The target was cutinase from Parafrankia colletiae.

Target sequence: MAVAAGTMGIGLAAGPASAATCSDVDIVFARGSGEAPGLGITGTPFVNSLRQNLTGKSVSSYAVNYAADVAQTSAGPGATDMTRHVVSVAASCPNTKFVLGGYSQGGSVTDISIGIPTLLGSGQTIPTNLAPRVAAVVVFGNPLALYGQRITTVSPLYGPKAKEYCNLGDPVCAGGFNIYAHLTYGFDGSTANGATFAATRVRALG

Starting minibinder sequence: LEEMIKSLTKAVKKVRKESKSPYVKRRASEMLDFIDELQEILDAAEAGDDSEDVKEEVKNLIEEGLLAAKFQLAILVAND

The predicted pose of the binder on its target:
């Protein structure tokens, strides 16, 4: 009597306890300065909204592992972590598409990872041959804007698929003096709008 | 943080005094008002009965605002 029946049953049930499963979409998000490890107050609603917009697709998320120090010295190390994650998943998961995002210093993390020079540091950049795998780049309260730069104008590879949110009066991105404008992206419609944009881009890739 | 506030206030006042540009002077004045508002938020948080986690989050926000103002000042000077 072969033990094949037990092996057949075990093999069919081995899904969740076996190797990691590739998602259709991987959302890679860098939180803001001073936030606890995780997606943060902006990344959480962005990811939740994007999952809701991507019915019919499997979705994973990754919170960039970096210090997110308030002195803003960790954007370079953050970009390296974002880059290494994308490279690793791209190698293991040939069909996964990426959505990159960031809030505040996490916007600088994202800028560096897609090859935009920033005054806040340097780190590893996502190889240009993986740019077609990135469906969208969505940033909130990004310091790049304070210097008059936009991803949409300074990145040929990513500008056509980038969306940038900067509230009127935000000191970090708009040069204003309303510190509360920097805090509201997660619940003022910005993350929901950004998720709709990102979902449209994901579906355009197929 | 108090030292950062004092240092930035001094730097902004110097720019306001020395610049010949009415625009730079107005921006510097607005920046000084902003720094004062950040100090008031900090004082209220330190005096209040909020949790230590909330107080730490407020301190982080204040420092981020001061750093943003420092970047804004640098840009203002570079263009003056």
């Amino acid at each position: 009597m072969a033990v094949a029946a037990g092996t057949m049953g075990i093999g069919l049930a081995a899904g969740p306890a076996s190797a990691a499963t590739c998602s259709d979409v991987d959302i890679v998000f860098a939180r803001g300065s001073g936030e606890a490890p995780g997606l943060g107050i902006t990344g959480t609603p962005f990811v939740n909204s994007l999952r809701q917009n991507l019915t019919g697709k499997s979705v994973s998320s990754y919170a960039v592992n970096y210090a997110a120090d308030v002195a803003q010295t960790s954007a370079g190390p953050g970009a390296t972590d974002m880059t290494r994650h994308v490279v690793s998943v791209a190698a293991s998961c040939p069909n996964t598409k990426f959505v990159l995002g960031g809030y505040s210093q996490g916007g600088s993390v994202t800028d560096i990872s897609i090859g935009i020079p920033t005054l806040l540091g340097s780190g590893q950049t996502i190889p240009t041959n993986l740019a077609p795998r990135v469906a969208a780049v969505v940033v909130f309260g990004n310091p790049l804007a304070l210097y008059g730069q936009r991803i949409t104008t300074v990145s040929p590879l990513y500008g056509p698929k980038a969306k940038e949110y900067c509230n009127l009066g935000d000191p970090v991105c708009a040069g204003g003096f309303n510190i509360y404008a920097h805090l509201t992206y997660g619940f003022d419609g910005s993350t929901a709008n950004g998720a709709t944009f990102a979902a449209t881009r994901v579906r355009a890739l197929g | 943080l108090e030292e950062m506030i004092k240092s930035l206030t001094k730097a902004v006042k110097k720019v306001r005094k020395e610049s010949k540009s009415p625009y730079v002077k107005r921006r510097a004045s607005e920046m000084l008002d902003f720094i004062d508002e950040l100090q008031e938020i900090l004082d209220a948080a330190e005096a209040g009965d909020d949790s230590e986690d909330v107080k730490e989050e407020v301190k982080n926000l204040i420092e981020e605002g001061l750093l943003a103002a420092k970047f804004q000042l640098a840009i203002l000077v570079a263009n003056d």

All structures and binding outcomes described here were predicted by computation, and none was measured experimentally.

## Design 1: Leu61→Arg

The Leu61→Arg mutation in binder helix 3 was predicted to be tolerated. Leucine had rested against target Ile179 and Leu183. Arginine kept the Leu183 contact, lost Ile179 and formed a hydrogen bond to the backbone of target Ser33, which may have offset the loss. The starting design remained the parent sequence.

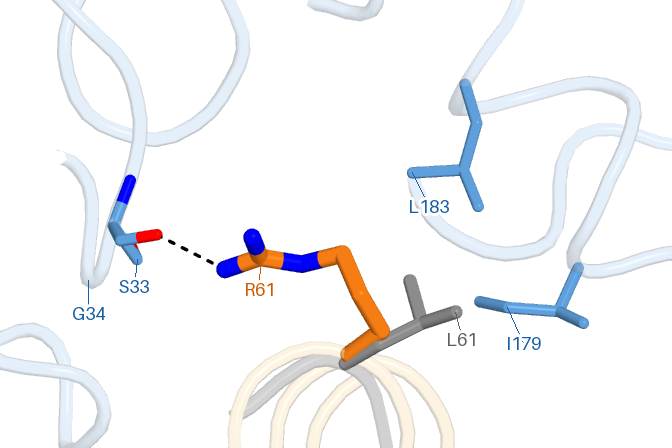
Leu61→Arg near target Ser33, Gly34, Ile179 and Leu183, with the old side chain in gray, the new one in orange and target residues in blue. Here and below, any dashes link polar atoms that lie close in one sampled model; the text follows the consensus of the predictions, so the two can differ.

## Design 2: Leu67→Ala

With Leu67→Ala in binder helix 3, the modelled interaction became weaker. Leucine had lain against target Gln72, whereas alanine only grazed that residue and target Val70. Binder Leu38 also lost its contact with target Ile179. A lone methyl group probably covered too little surface, and leucine was retained.

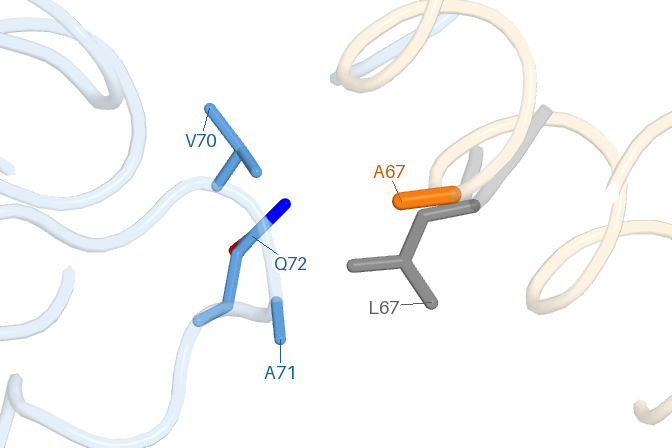
Leu67→Ala beside target Val70, Ala71 and Gln72.

## Design 3: Met31→Phe

The calculation strongly disfavored Met31→Phe in binder helix 2. Both side chains contacted target Phe177, but binder Gln72 lost its own contact with that ring in the mutant. A rigid aromatic group may have disturbed the packing around Phe177 where flexible methionine could adapt. The mutation was discarded.

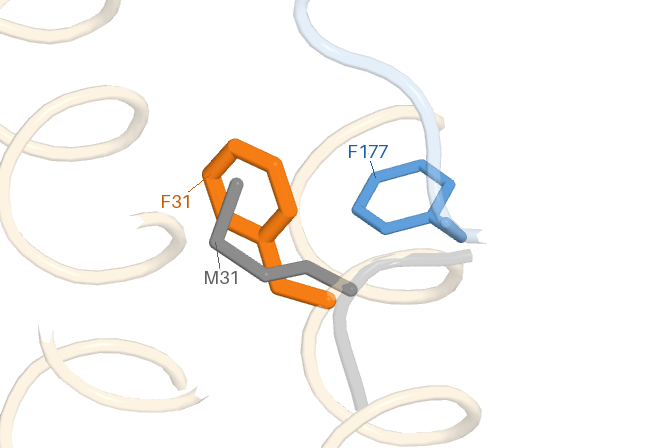
Met31→Phe beside target Phe177.

## Design 4: Glu64→Ser

Glu64→Ser, in binder helix 3, was predicted to be severely damaging. Glutamate had formed hydrogen bonds with target Ser104 and His182 and contacted Val172. Serine lost all of these and only brushed target Ser33 and Val70, suggesting that it was too small to occupy the site. The parent sequence was unchanged.

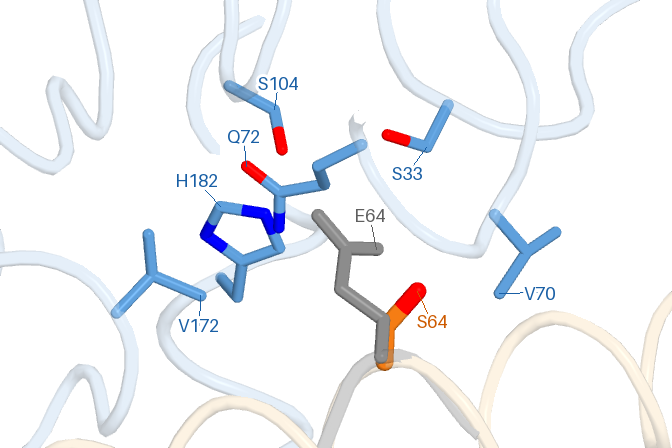
Glu64→Ser among target Ser33, Val70, Gln72, Ser104, Val172 and His182.

## Design 5: Glu64→Ile

Glu64→Ile made the modelled interaction stronger. Isoleucine also gave up the hydrogen bonds to target Ser104 and His182 and the Val172 contact, but it settled against target Ser33. The hydrogen bonds were therefore dispensable. Isoleucine may have supplied bulk that serine lacked while avoiding the cost of stripping water from a charged group. This design became the parent sequence.

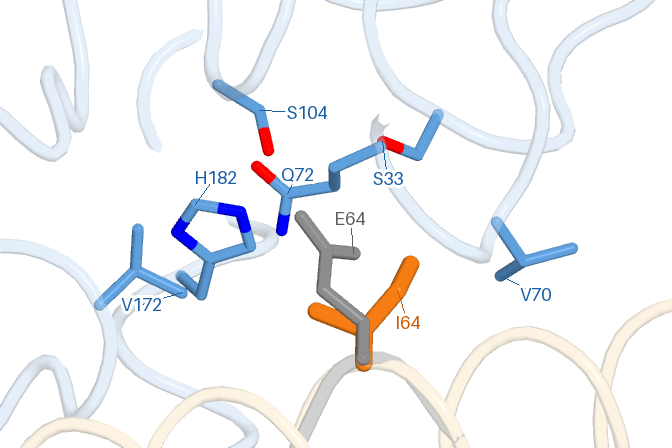
Glu64→Ile among target Ser33, Val70, Gln72, Ser104, Val172 and His182.

## Design 6: Met31→Trp

Met31→Trp was heavily disfavored by the calculation. Methionine had sat against target Phe177, but the mutant could not be placed reliably on the target, so its contacts could not be interpreted. Together with the phenylalanine result, this suggested that position 31 had little room for an aromatic ring. Methionine was kept.

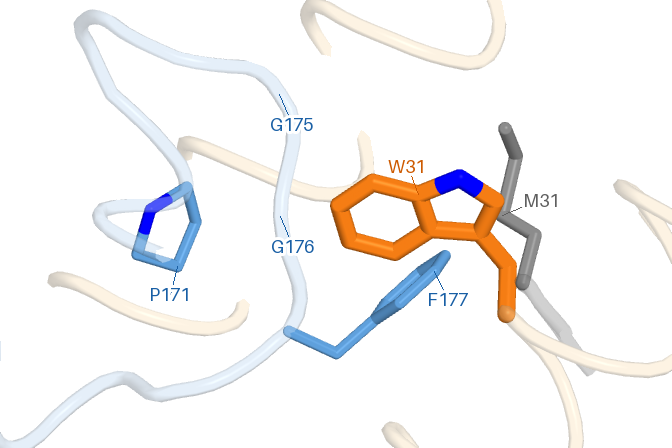
Met31→Trp near target Pro171, Gly175, Gly176 and Phe177.

## Design 7: Leu61→Gln

The modelled interaction weakened with Leu61→Gln. Like arginine earlier, glutamine kept target Leu183 and lost Ile179, but it gained no hydrogen bond in return. This uncompensated loss of nonpolar contact could explain why the two polar replacements fared differently. The mutation was not carried forward.

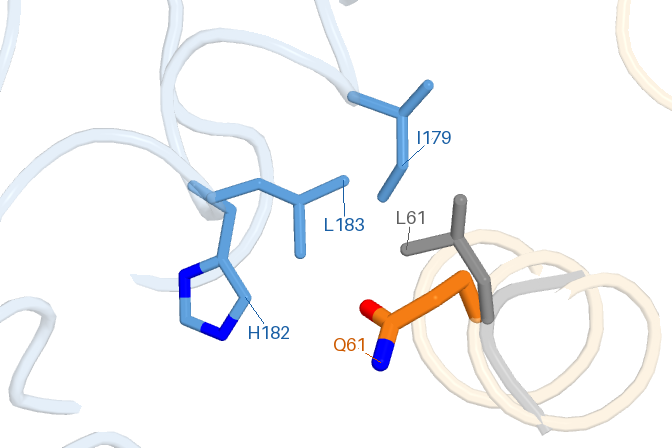
Leu61→Gln near target Ile179, His182 and Leu183.

## Design 8: Arg27→Glu

Arg27→Glu in binder helix 2 made the modelled interaction much weaker. Arginine had hydrogen-bonded to the backbone of target Gly175 and lain against Phe177. Glutamate lost the bond and scarcely reached the ring. Its shorter, negative side chain cannot donate a hydrogen bond to a backbone carbonyl and is less suited to an aromatic face, which probably accounted for the decline. Arginine was retained.

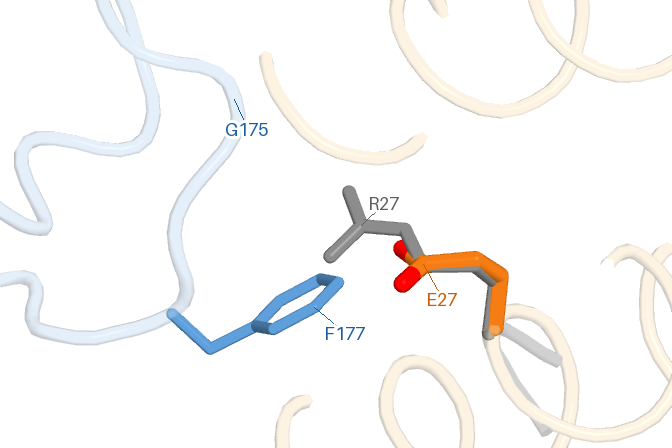
Arg27→Glu beside target Gly175 and Phe177.

## Design 9: Asn60→Tyr

A large penalty was predicted for Asn60→Tyr in binder helix 3. Tyrosine preserved asparagine's contact with target Val70, but binder Ile64, one helical turn away, lost its contact with target Ser33. The bulky ring may have shifted this part of the helix against the target. The parent sequence was kept.

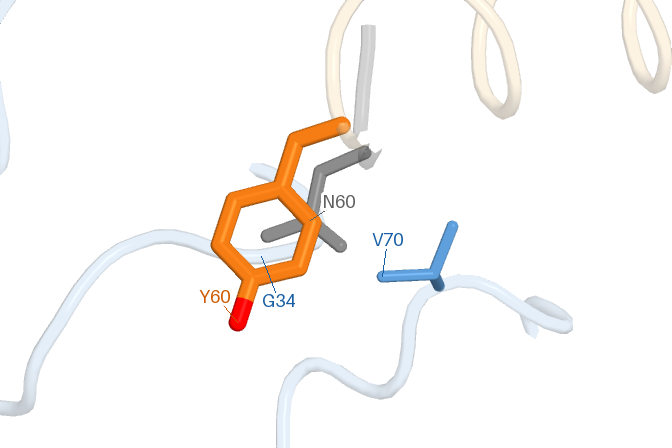
Asn60→Tyr beside target Gly34 and Val70.

## Design 10: Ile64→Met

Ile64→Met was disfavored by the calculation. Methionine contacted target His182 instead of Ser33, and binder Leu38 lost its contact with target Ile179. Since both side chains are nonpolar, shape appeared to matter as well, with compact, branched isoleucine fitting better than the longer chain. Isoleucine stayed in place.

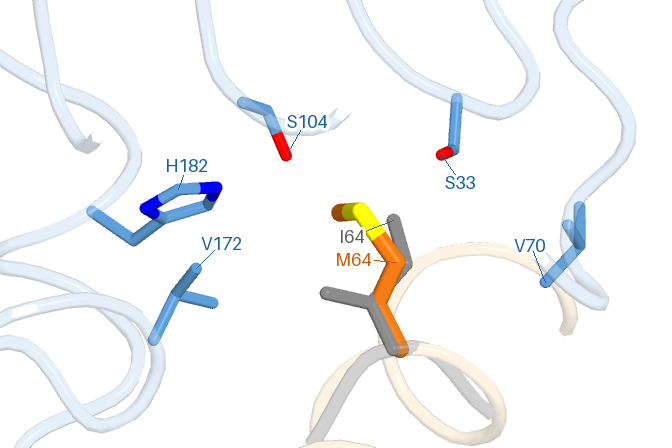
Ile64→Met among target Ser33, Val70, Ser104, Val172 and His182.

## Design 11: Glu30→Arg

Glu30→Arg in binder helix 2 left the modelled interaction essentially unchanged. Both residues contacted target Phe177, although binder Gln72 lost its contact with that ring in the mutant. The tolerance of a charge reversal suggested that the side chain's aliphatic portion mattered more than its charge. The mutation was not adopted.

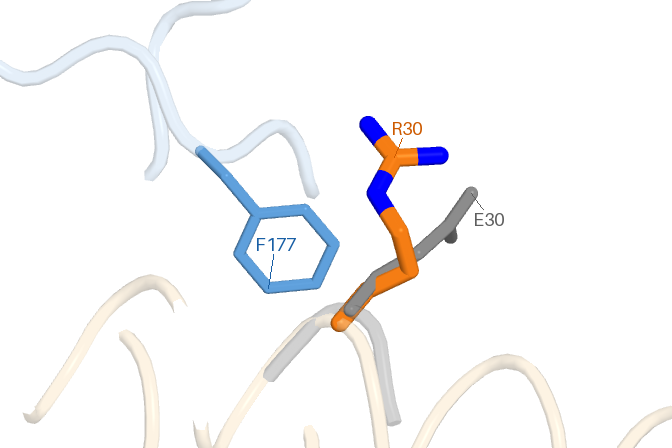
Glu30→Arg beside target Phe177.

## Design 12: Phe71→Arg

Phe71→Arg in binder helix 3 was predicted to be advantageous. Phenylalanine had leaned on target Leu120, whereas arginine contacted target Leu146 and hydrogen-bonded to target Gln72. Arginine's aliphatic stem and polar tip probably suited this mixed surface better than a purely nonpolar ring. This design, carrying both Ile64 and Arg71, became the parent sequence.

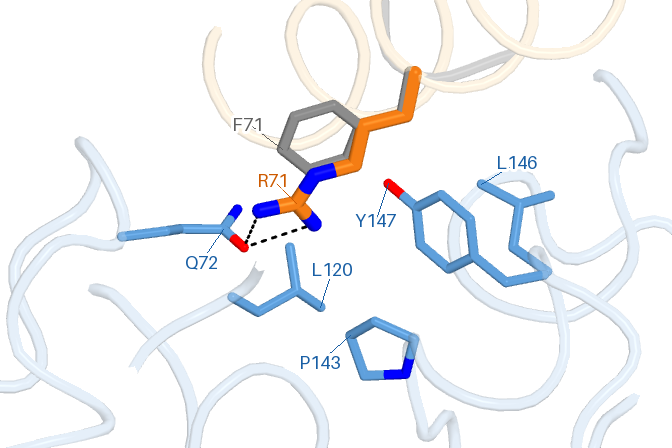
Phe71→Arg among target Gln72, Leu120, Pro143, Leu146 and Tyr147.

## Design 13: Leu67→Val

The calculation treated Leu67→Val as roughly neutral. Valine lost leucine's close contact with target Gln72 and, like alanine, only skimmed that residue and target Val70. Here, however, binder Arg71 gained a contact with target Leu120. That gain or valine's greater bulk may have compensated, although alanine had been tested in a different parent sequence. Leucine was retained.

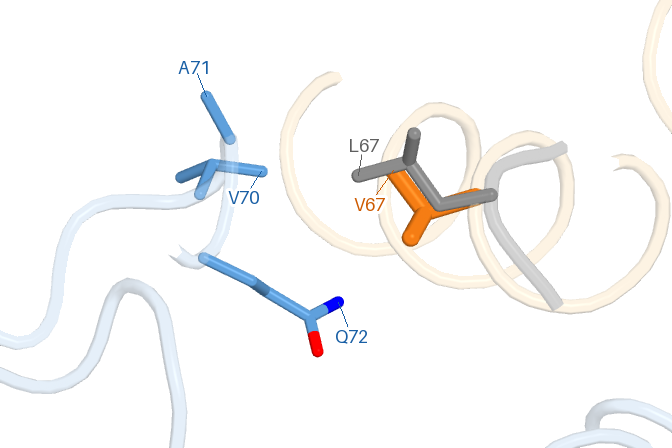
Leu67→Val beside target Val70, Ala71 and Gln72.

## Design 14: Ile41→Leu

Ile41→Leu in binder helix 2 was predicted to be tolerated. Leucine made only marginal contact with target Tyr180, against which isoleucine had rested, and binder Leu38 lost its contact with target Ile179. The contacts did not explain why these losses cost so little. The parent sequence was unchanged.

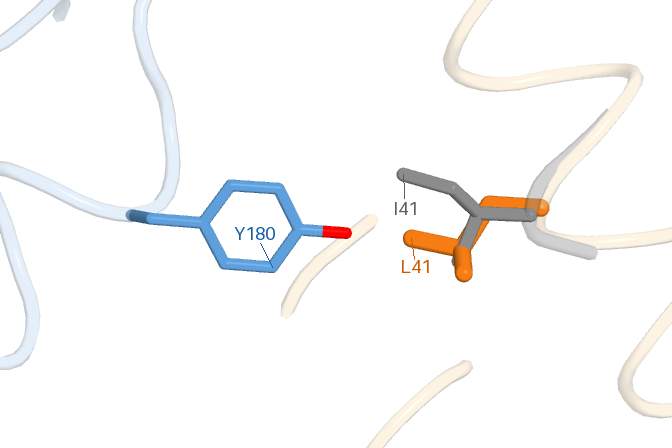
Ile41→Leu beside target Tyr180.

## Design 15: Lys17→Ser

Lys17→Ser in binder helix 1 had no appreciable effect on the modelled interaction. Neither residue made a persistent contact with the target, consistent with a position outside the interface. Lysine was kept.

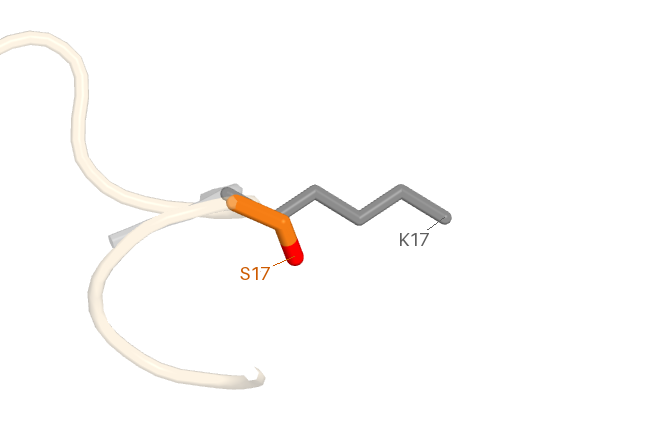
Lys17→Ser, with no target residue close enough to be drawn.

## Design 16: Glu63→Trp

With Glu63→Trp in binder helix 3, the modelled interaction stayed about as strong. Both residues contacted target Val70, and the large ring found no additional partner, suggesting that much of it remained exposed to solvent. The mutation was not carried forward.

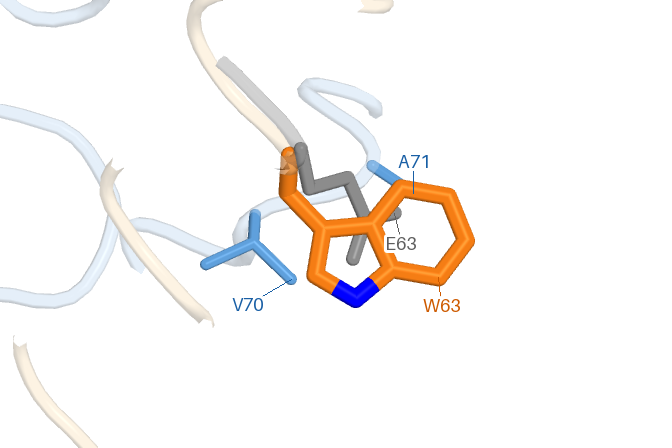
Glu63→Trp beside target Val70 and Ala71.

## Overall best design

Design 12, which combined Glu64→Ile and Phe71→Arg, was the best overall. Its modelled interaction was much stronger than that of the starting design, and its interface was predicted with confidence.

Final minibinder sequence: LEEMIKSLTKAVKKVRKESKSPYVKRRASEMLDFIDELQEILDAAEAGDDSEDVKEEVKNLIEIGLLAAKRQLAILVAND

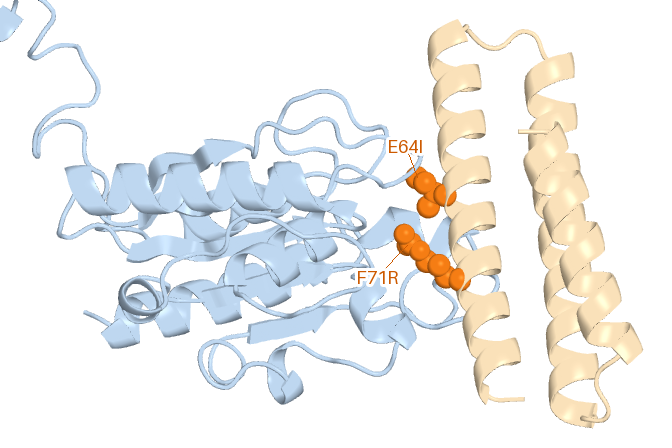
The final complex, with the target in pale blue, the binder in pale orange and the side chains that differ from the start as orange spheres.

## What the predictions favored

The predictions favored a binder that surrounded the target's Pro171–Phe177 loop and covered the adjoining nonpolar residues with helices 2 and 3. Binder Arg27, Glu30, Met31, Phe34 and Gln72 gathered around target Phe177, with Arg27 and Gln72 also hydrogen-bonding to the loop backbone. Binder Phe34, Leu38, Ile41 and Leu61 covered target Ile179, Tyr180 and Leu183, while binder Ala68 met target Pro171 and Val172, and binder Ile75 met target Leu146 and Tyr147. Binder positions 34, 38, 68, 72 and 75 were never varied, so their roles rested on modelled contacts alone.

Among the binder positions tested, the calculation favored a long hydrogen-bond donor at 27, flexible methionine at 31, modestly sized asparagine at 60, branched nonpolar isoleucine at 64, and arginine at 71 to span target Leu146 and Gln72. Position 61 accepted leucine or a hydrogen-bonding arginine, and position 67 accepted leucine or valine. Positions 17, 30, 41 and 63 each tolerated the one replacement tried.

The changes predicted to be most damaging were aromatic rings at 31 and 60, a negative charge at 27 and shortening to serine at 64. Glutamine at 61, methionine at 64 and alanine at 67 were also disfavored, though less severely.